# Antibody Fv variants against a cyanobacterial restriction endonuclease domain-containing protein

The target is a restriction endonuclease domain-containing protein from Cyanophyceae, possibly a single domain of it.

Target sequence: MPSLETSLPPDWVFIETWVDATSRIPYVLMVVADQKGNYKIYDPKENYKSILESNRYEDVEEFLLEDEYDLVGKRFSDQVLTPPQLAA

Starting Fv, numbered sequentially along each chain: VH: QVQLQESGPGLVKPSETLSLTCTVSGYKNVSGFEINWIRQPFGKGLEWMGYIDYKGETYFNPSLKNRVTISRDTSKNQFSLKLSSVTAADTAVYYCARLRGLTQLAYWGQGTTVTVSS VL: DIQMTQSPSSLSASVGDRVTITCRASQDISDKLNWYQQKPGKAPKLLIYYADELHSGVPSRFSGSGSGTDYTFTISSLQPEDIATYFCQQSYSNPWTFGGGTKLEIK

A model of the two together, with the target as the first chain:
Amino acid sequence: MPSLETSLPPDWVFIETWVDATSRIPYVLMVVADQKGNYKIYDPKENYKSILESNRYEDVEEFLLEDEYDLVGKRFSDQVLTPPQLAA
Amino acid sequence: QVQLQESGPGLVKPSETLSLTCTVSGYKNVSGFEINWIRQPFGKGLEWMGYIDYKGETYFNPSLKNRVTISRDTSKNQFSLKLSSVTAADTAVYYCARLRGLTQLAYWGQGTTVTVSS
Amino acid sequence: DIQMTQSPSSLSASVGDRVTITCRASQDISDKLNWYQQKPGKAPKLLIYYADELHSGVPSRFSGSGSGTDYTFTISSLQPEDIATYFCQQSYSNPWTFGGGTKLEIK
């Protein structure tokens, strides 16, 4: 069983919204990048429990695309901090 | 296409250790995959045995926890199950299944039959 | 352990019939209930998750409903290819547990 804990990093750099629209009610996941170069996929419906962590954005993107999620809207970045250069 | 395939000996003697491998193909970095092991005695229901999460931490069905080991070698795209001290009651089809999200056993291997017999 | 009581254990119906299978959990599982189809010699195939969400590529004649302890799986118009055994499964707590299955046959 996956753990039922909520854990969001306090020092995020950007956030993305990914949606699975193949279900009758679209399912939303959240990608968060932190200042240490880690990327996590969170499930808001499950109290932001973590689905995946990687230090490579490409791993996160490939994982979500394989599970039929699409990026929705723009990446939201913290304008006070300069985000690290990330793969598109 | 991502595929899971179980492999291992089909016949195991009582009291010995059953050892199975789940090999993932069609995906580059399997370290994010959470792999579950499920077994099914012939003509009977399904029993969840345990899983390994993306951090490499393992969780086991309490009825089996003293006998089950689950591990991985992500450099070889492989996940492993060991079940010690087997008896005839452990004769079953064994499946590996990849978790989608937190709750969905959406991707299954074809299964492998293990018979425990003298 | 959460006990999953599935009924009926077997069912015979005609093509075009509406088929209903029920699953009862021994405690509230908060909609963390999956339904699977298994054909002879094959692995289970996920049809429905979170009680009522259709997995990608699953035909719309399949549906799920229910909450708390009582859940229902429905095939709105039975097709010949729907011959299989159907299982429910809770994903609420360790260990994950399955119902005993319903063997569905065509008359």
């Amino acid at each position: 069983m996956p753990s039922l804990e909520t854990s969001l990093p306090p020092d995020w750099v950007f956030i993305e919204t990914w949606v699975d629209a193949t279900s009758r009610i679209p399912y939303v996941l959240m990608v968060v990048a932190d200042q240490k170069g880690n990327y996590k996929i969170y499930d808001p419906k499950e109290n932001y429990k973590s689905i995946l962590e990687s230090n490579r954005y490409e791993d996160v993107e490939e994982f979500l695309l394989e599970d039929e999620y699409d990026l929705v809207g723009k990446r939201f970045s913290d304008q006070v901090l300069t985000p690290p250069q990330l793969a598109a | 296409q991502v595929q899971l395939q179980e492999s291992g000996p089909g016949l195991v003697k009582p009291s010995e250790t059953l050892s199975l491998t789940c090999t993932v193909s069609g995906y580059k970095n399997v370290s994010g995959f959470e792999i579950n092991w499920i077994r099914q005695p012939f003509g009977k229901g399904l029993e969840w045995m345990g899983y390994i999460d993306y951090k490499g931490e393992t969780y086991f069905n309490p009825s089996l926890k003293n006998r089950v080991t689950i591990s991985r070698d992500t450099s070889k795209n492989q996940f492993s199950l060991k079940l010690s001290s087997v008896t005839a009651a452990d004769t079953a089809v064994y499946y590996c299944a990849r978790l989608r999200g937190l709750t969905q056993l959406a991707y299954w291997g074809q299964g492998t039959t293990v018979t425990v017999s003298s | 352990d959460i006990q999953m009581t599935q009924s009926p254990s077997s069912l015979s119906a005609s093509v075009g019939d509406r088929v209903t299978i029920t699953c009862r959990a021994s405690q509230d599982i908060s909609d963390k209930l999956n339904w699977y189809q298994q054909k002879p010699g094959k692995a289970p195939k996920l049809l429905i998750y979170y009680a009522d969400e259709l997995h990608s590529g699953v035909p719309s004649r399949f549906s799920g409903s229910g909450s708390g302890t009582d859940y229902t799986f429905t095939i709105s118009s039975l097709q010949p290819e729907d011959i299989a055994t159907y299982f429910c499964q809770q994903s609420y707590s360790n260990p994950w547990t399955f119902g005993g299955g319903t063997k569905l046959e065509i008359k």

All structures are computed, and each reported effect rests on a model's assessment of the interface, not on measurement.

## Heavy G101Q

Heavy Gly101, in CDR-H3, only grazes the target's Ile51 and Asp67. Against the starting design, which is the first reference, the glutamine variant is predicted to bind much more weakly. The model cannot place it confidently, perhaps because the loop needs glycine's small size or backbone freedom.

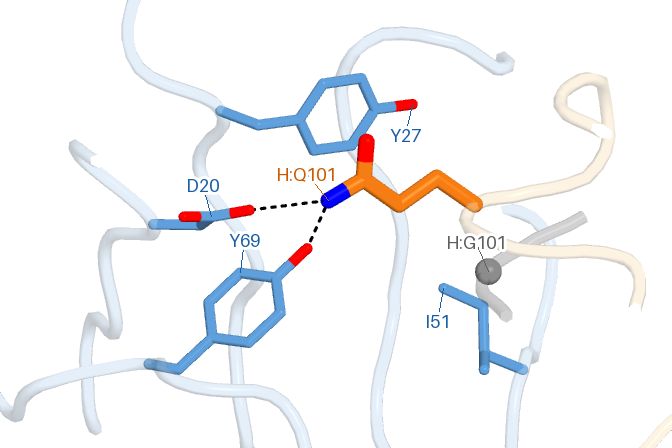
Heavy G101Q, with the old residue gray, the new one orange, and target Asp20, Tyr27, Ile51 and Tyr69 blue. Only one of the repeated predictions is pictured each time, with dashes for its possible hydrogen bonds; the text goes by what most predictions agree on, which may be fewer bonds.

## Heavy S31K

Heavy Ser31, in CDR-H1, has no consistent contact with the target. With lysine here, predicted binding is far weaker and no reliable pose emerges. The contacts do not explain the drop.

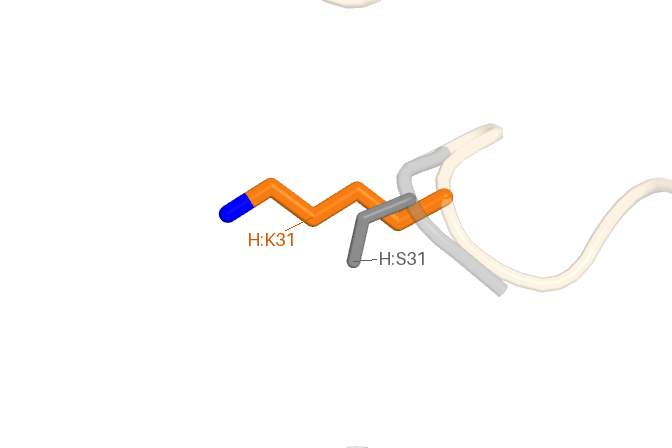
Heavy S31K, with no target residue near enough to draw.

## Heavy N29R and L102V

Heavy Asn29 (CDR-H1) hydrogen-bonds to target Asp59, while heavy Leu102 (CDR-H3) lies against target Asp43, Glu46, Lys49 and Ile51. The double mutant is predicted to bind much more weakly. Arg29 forms a salt bridge with Asp59 but approaches the target's like-charged Arg56, and Val102 keeps leucine's partners with a shorter side chain. Repulsion, a poorer fit or both could be responsible.

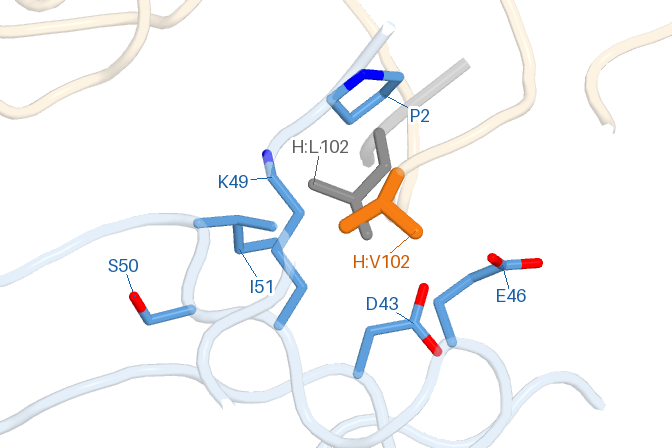
Heavy L102V among target Asp43, Glu46, Lys49 and Ile51.

## Light Y50M

Light Tyr50, in CDR-L2, hydrogen-bonds to target Tyr27 and Glu46 and rests against Tyr27 and Lys45. Methionine gives far weaker predicted binding, with an uncertain pose. Losing both the flat ring and its hydroxyl is a plausible cause.

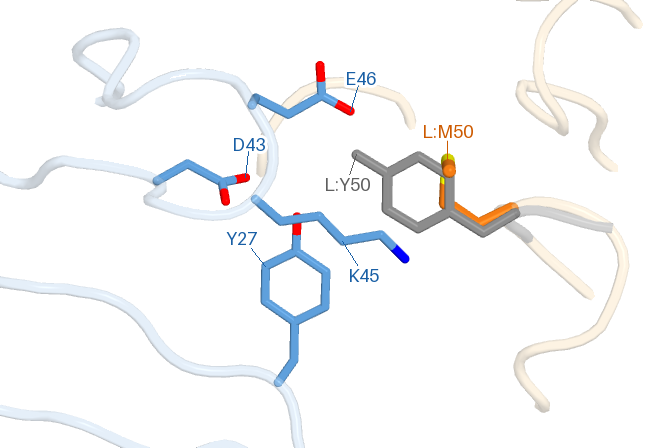
Light Y50M overlaid on the reference pose, near target Tyr27, Lys45 and Glu46.

## Light K32Y

Light Lys32, in CDR-L1, forms a salt bridge with target Glu46. The tyrosine variant is expected to bind much more weakly, and its placement is unreliable. A neutral ring cannot supply that charge pairing, which probably helps anchor the light chain.

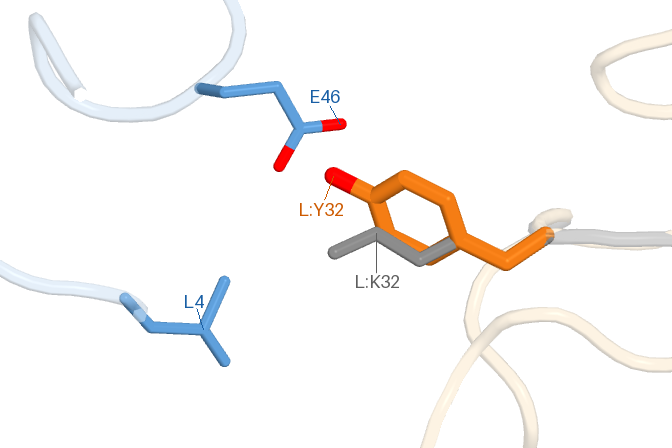
Light K32Y overlaid on the reference pose, beside target Leu4 and Glu46.

## Heavy L102Y and light D52I

Heavy Leu102 occupies the patch around target Ile51, and light Asp52 (CDR-L2) just brushes target Arg24. Together the mutations are predicted to weaken binding greatly, leaving no trustworthy pose. Tyrosine may be too bulky for the patch, but the loss of the light-chain aspartate could matter too.

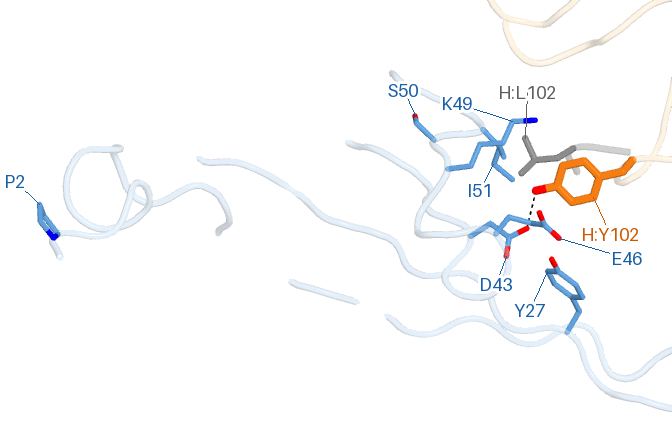
Heavy L102Y with target Asp43, Glu46, Lys49 and Ile51.

## Light Y92D

Light Tyr92, in CDR-L3, does not steadily touch the target. Aspartate here is predicted to bind far more weakly, and the model settles on no dependable arrangement. No lost contact accounts for this, though added negative charge may suit an acidic target poorly.

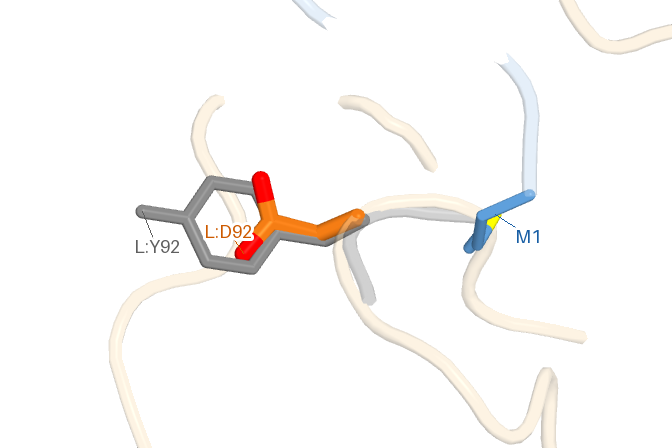
Light Y92D overlaid on the reference pose, near target Met1.

## Heavy Y51H and light S56R

Heavy Tyr51 (CDR-H2) touches target Pro2, while light Ser56 (CDR-L2) sits against target Thr22 and hydrogen-bonds to Glu68. This variant is predicted to bind more tightly and becomes the reference, with both mutations kept. His51 makes no steady contact, whereas Arg56 lies along Thr22 and Glu68 and forms a salt bridge with the latter. That charge pair is the likelier source of the gain, although this variant cannot separate the mutations.

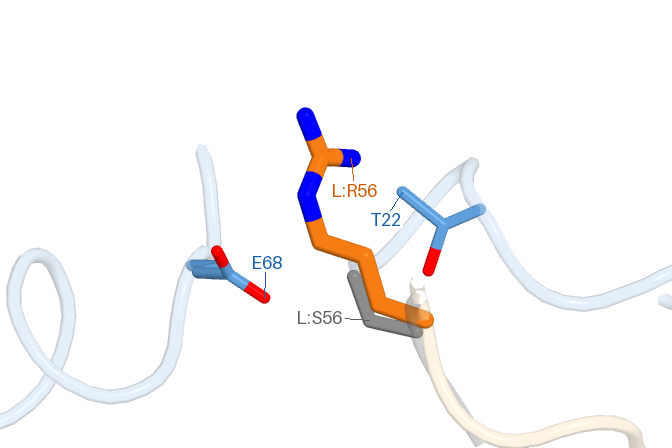
Light S56R beside target Thr22 and Glu68.

## Heavy Y54G and light Y50W

Heavy Tyr54 (CDR-H2) covers the target strand from Ile51 to Glu53 and hydrogen-bonds to Ser50 and Glu53. Light Tyr50 contacts target Tyr27, Lys45 and Glu46. The pair is predicted to bind more weakly than the new reference. Gly54 loses hold of the strand, and Trp50 keeps tyrosine's packing without its hydrogen bonds, so either could contribute.

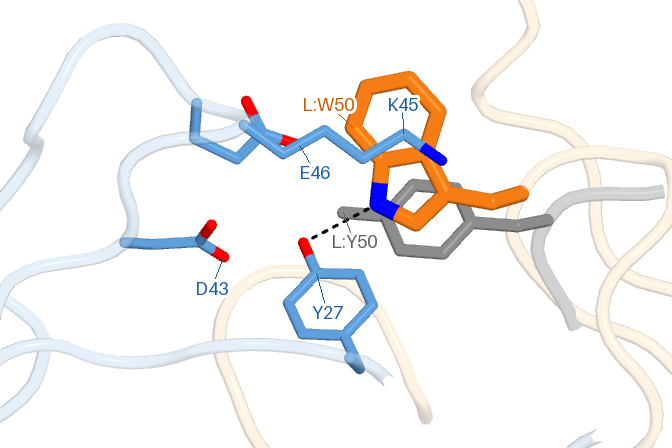
Light Y50W with target Tyr27, Asp43, Lys45 and Glu46.

## Heavy L102R

Heavy Leu102 nestles among target Asp43, Glu46, Lys49 and Ile51. Arginine alone makes predicted binding much weaker and leaves the pose in doubt. Despite the nearby acids, this site seems to prefer leucine's nonpolar shape, which can pack on Ile51 and the carbon stems of the charged side chains.

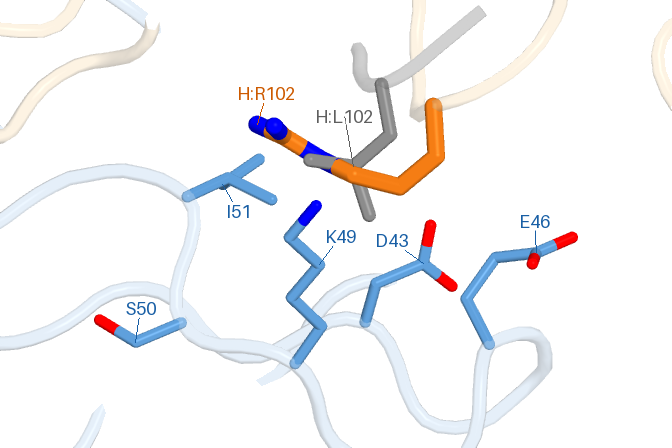
Heavy L102R among target Asp43, Glu46, Lys49 and Ile51.

## Heavy Y27I and Y54H

Heavy Tyr27 (CDR-H1) leans on Glu62 and Glu66 in a target helix and hydrogen-bonds to the backbone of Phe63. Heavy Tyr54 holds the strand around target Leu52. Replacing both is predicted to weaken binding sharply, with no convincing pose. Isoleucine lacks the hydroxyl and histidine offers a smaller ring, but their effects cannot be told apart.

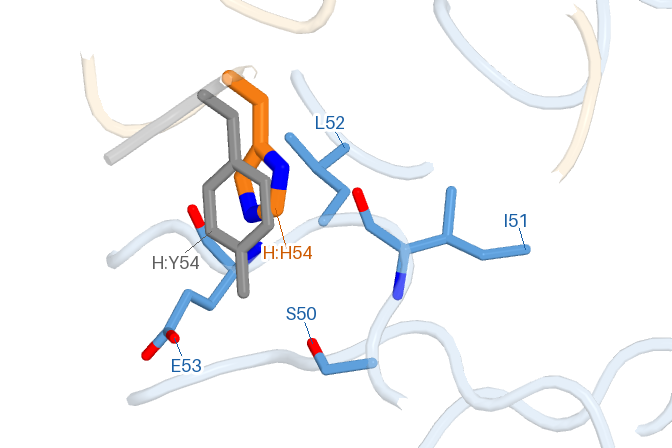
Heavy Y54H next to target Ser50, Ile51, Leu52 and Glu53.

## Heavy Y27K and L102K

Heavy Tyr27 lies on the target's acidic helix, and heavy Leu102 on the Ile51 patch. With lysine at both, the Fv is predicted to bind far more weakly and cannot be positioned with confidence. Positive charge apparently fails to replace shaped packing at one or both sites.

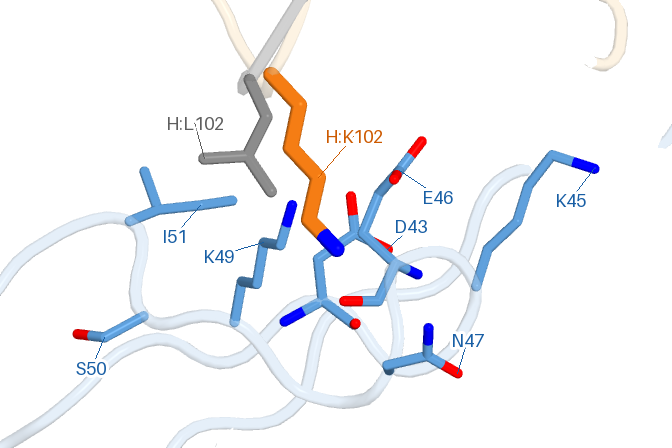
Heavy L102K overlaid on the reference pose, near target Asp43, Glu46, Lys49 and Ile51.

## Light E53Y

Light Glu53, in CDR-L2, skims target Ser23, Arg24 and Ile25. The tyrosine variant is predicted to bind more tightly and takes over as the reference. Its ring packs against target Ile25, Tyr27 and Lys45, a surface that probably suits an aromatic group better than a carboxylate. The gain comes despite lost hydrogen bonds from heavy Asn29 to target Asp59 and from light Tyr50 to target Tyr27.

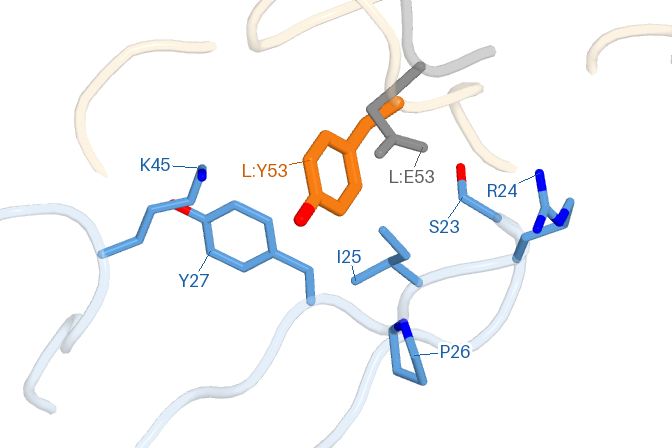
Light E53Y with target Ile25, Tyr27 and Lys45.

## Light L54Y

Light Leu54, in CDR-L2, touches target Thr22, and its backbone hydrogen-bonds to Ser23. Predicted binding is essentially unchanged with tyrosine, so the reference keeps leucine. The ring meets target Arg24 instead, apparently trading the old contacts for one of similar value.

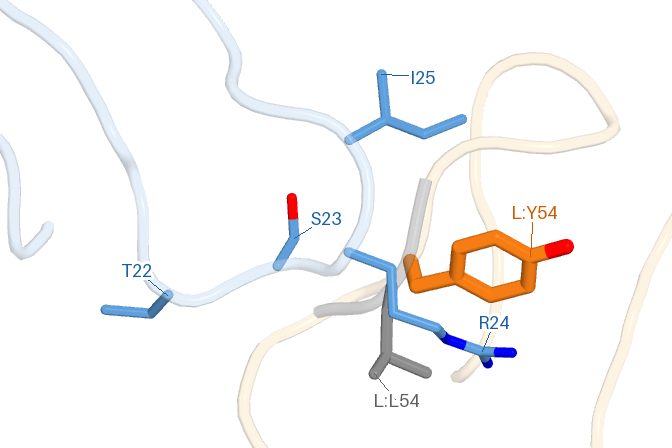
Light L54Y along target Thr22, Ser23, Arg24 and Ile25.

## Heavy G101R

Heavy Gly101 makes only glancing contact with target Ile51 and Asp67. The arginine variant is predicted to bind much more weakly. Arg101 does gain a salt bridge to target Asp20, packing on Tyr27 and a hydrogen bond to Tyr69, but heavy Phe33 loses target Phe63 and heavy Arg100 loses Tyr69. Taken with the glutamine result, this suggests that a long side chain here disturbs the surrounding fit.

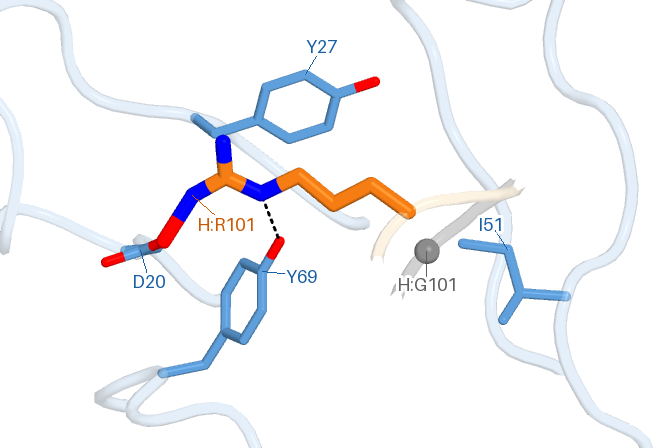
Heavy G101R among target Asp20, Tyr27, Ile51 and Tyr69.

## Heavy G32V

Heavy Gly32, in CDR-H1, scarcely reaches target Leu52 and Phe63. Valine is predicted to bind more tightly, and this variant is the new reference. Val32 contacts Leu52, Asp59 and Phe63, probably filling a largely hydrophobic gap. Nearby, heavy Asn29 regains its hydrogen bond to Asp59, and heavy Tyr54 leaves target Ser50 and Ile51 while bonding to the backbone of Glu53.

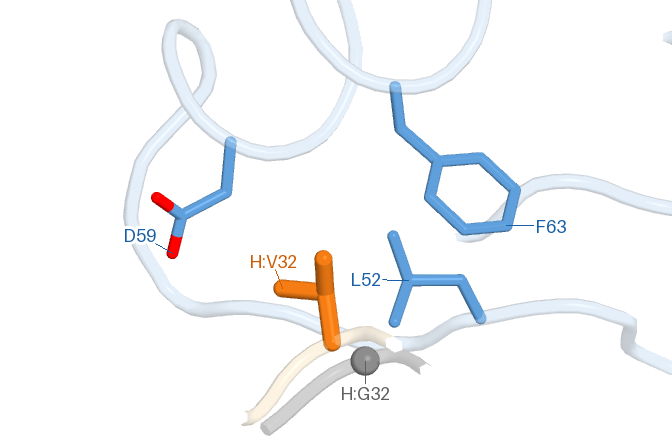
Heavy G32V with target Leu52, Asp59 and Phe63.

## Heavy H51Y and light L54Y

Heavy His51, here returned to tyrosine, has no lasting target contact, while light Leu54 meets target Thr22 and Ser23. The variant is predicted to bind about as tightly as the reference, and neither mutation is kept. Tyr51 stays clear of the target, and light Tyr54 rests on Arg24 while retaining the backbone bond to Ser23. Since L54Y alone was also neutral, heavy position 51 seems unimportant, which points to light S56R for the earlier gain.

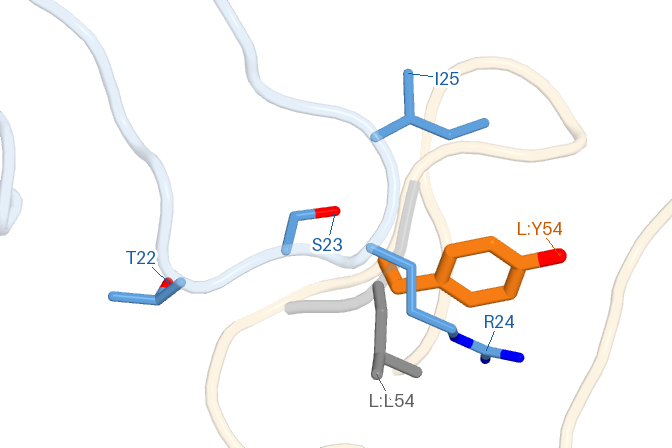
Light L54Y beside target Thr22, Ser23, Arg24 and Ile25.

## The resulting design

The best design carries heavy G32V and Y51H with light E53Y and S56R. It is predicted to bind much more tightly than the starting Fv, and its interface is modelled confidently.

Final sequence: VH: QVQLQESGPGLVKPSETLSLTCTVSGYKNVSVFEINWIRQPFGKGLEWMGHIDYKGETYFNPSLKNRVTISRDTSKNQFSLKLSSVTAADTAVYYCARLRGLTQLAYWGQGTTVTVSS VL: DIQMTQSPSSLSASVGDRVTITCRASQDISDKLNWYQQKPGKAPKLLIYYADYLHRGVPSRFSGSGSGTDYTFTISSLQPEDIATYFCQQSYSNPWTFGGGTKLEIK

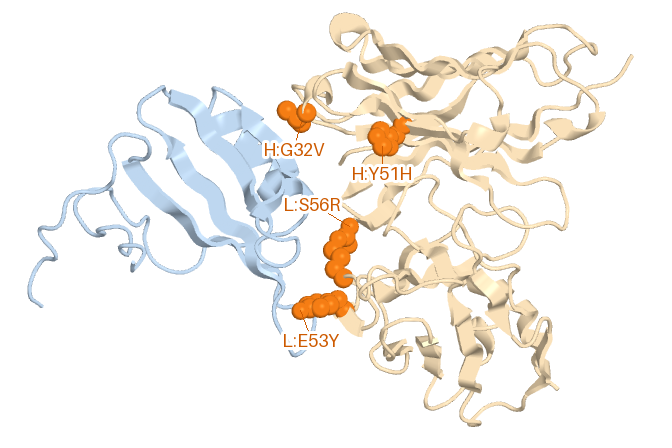
The final complex, with the target pale blue, the Fv pale orange and the changed side chains as orange spheres.

## What the target wants from a binder

The predictions favor positive charges placed at particular target acids: heavy Arg98 at Asp67, heavy Arg100 at Asp20, light Lys32 at Glu46 and light Arg56 at Glu68, although the last shows only packing in the final model.

Elsewhere they favor well-fitted nonpolar and aromatic side chains. Heavy Val32 and Phe33 cover target Phe63, and heavy Leu102 suits the Ile51 patch. Light Tyr49, Tyr50 and Tyr53 share the surface formed by target Ile25, Tyr27 and Lys45. Heavy Tyr27 on the helix and heavy Tyr54 on the strand combine packing with hydrogen bonds to the target backbone, though both were replaced only in double mutants.

The predictions argue against long side chains at heavy 101, charge at heavy 102, and giving up light Lys32 or Tyr50. Positive charge is no general remedy on this acidic target, and heavy Ser31 and light Tyr92 show that residues without steady contacts can still be costly to change. Lightly contacting positions can offer gains, provided a new side chain reaches nonpolar surface without displacing its neighbors.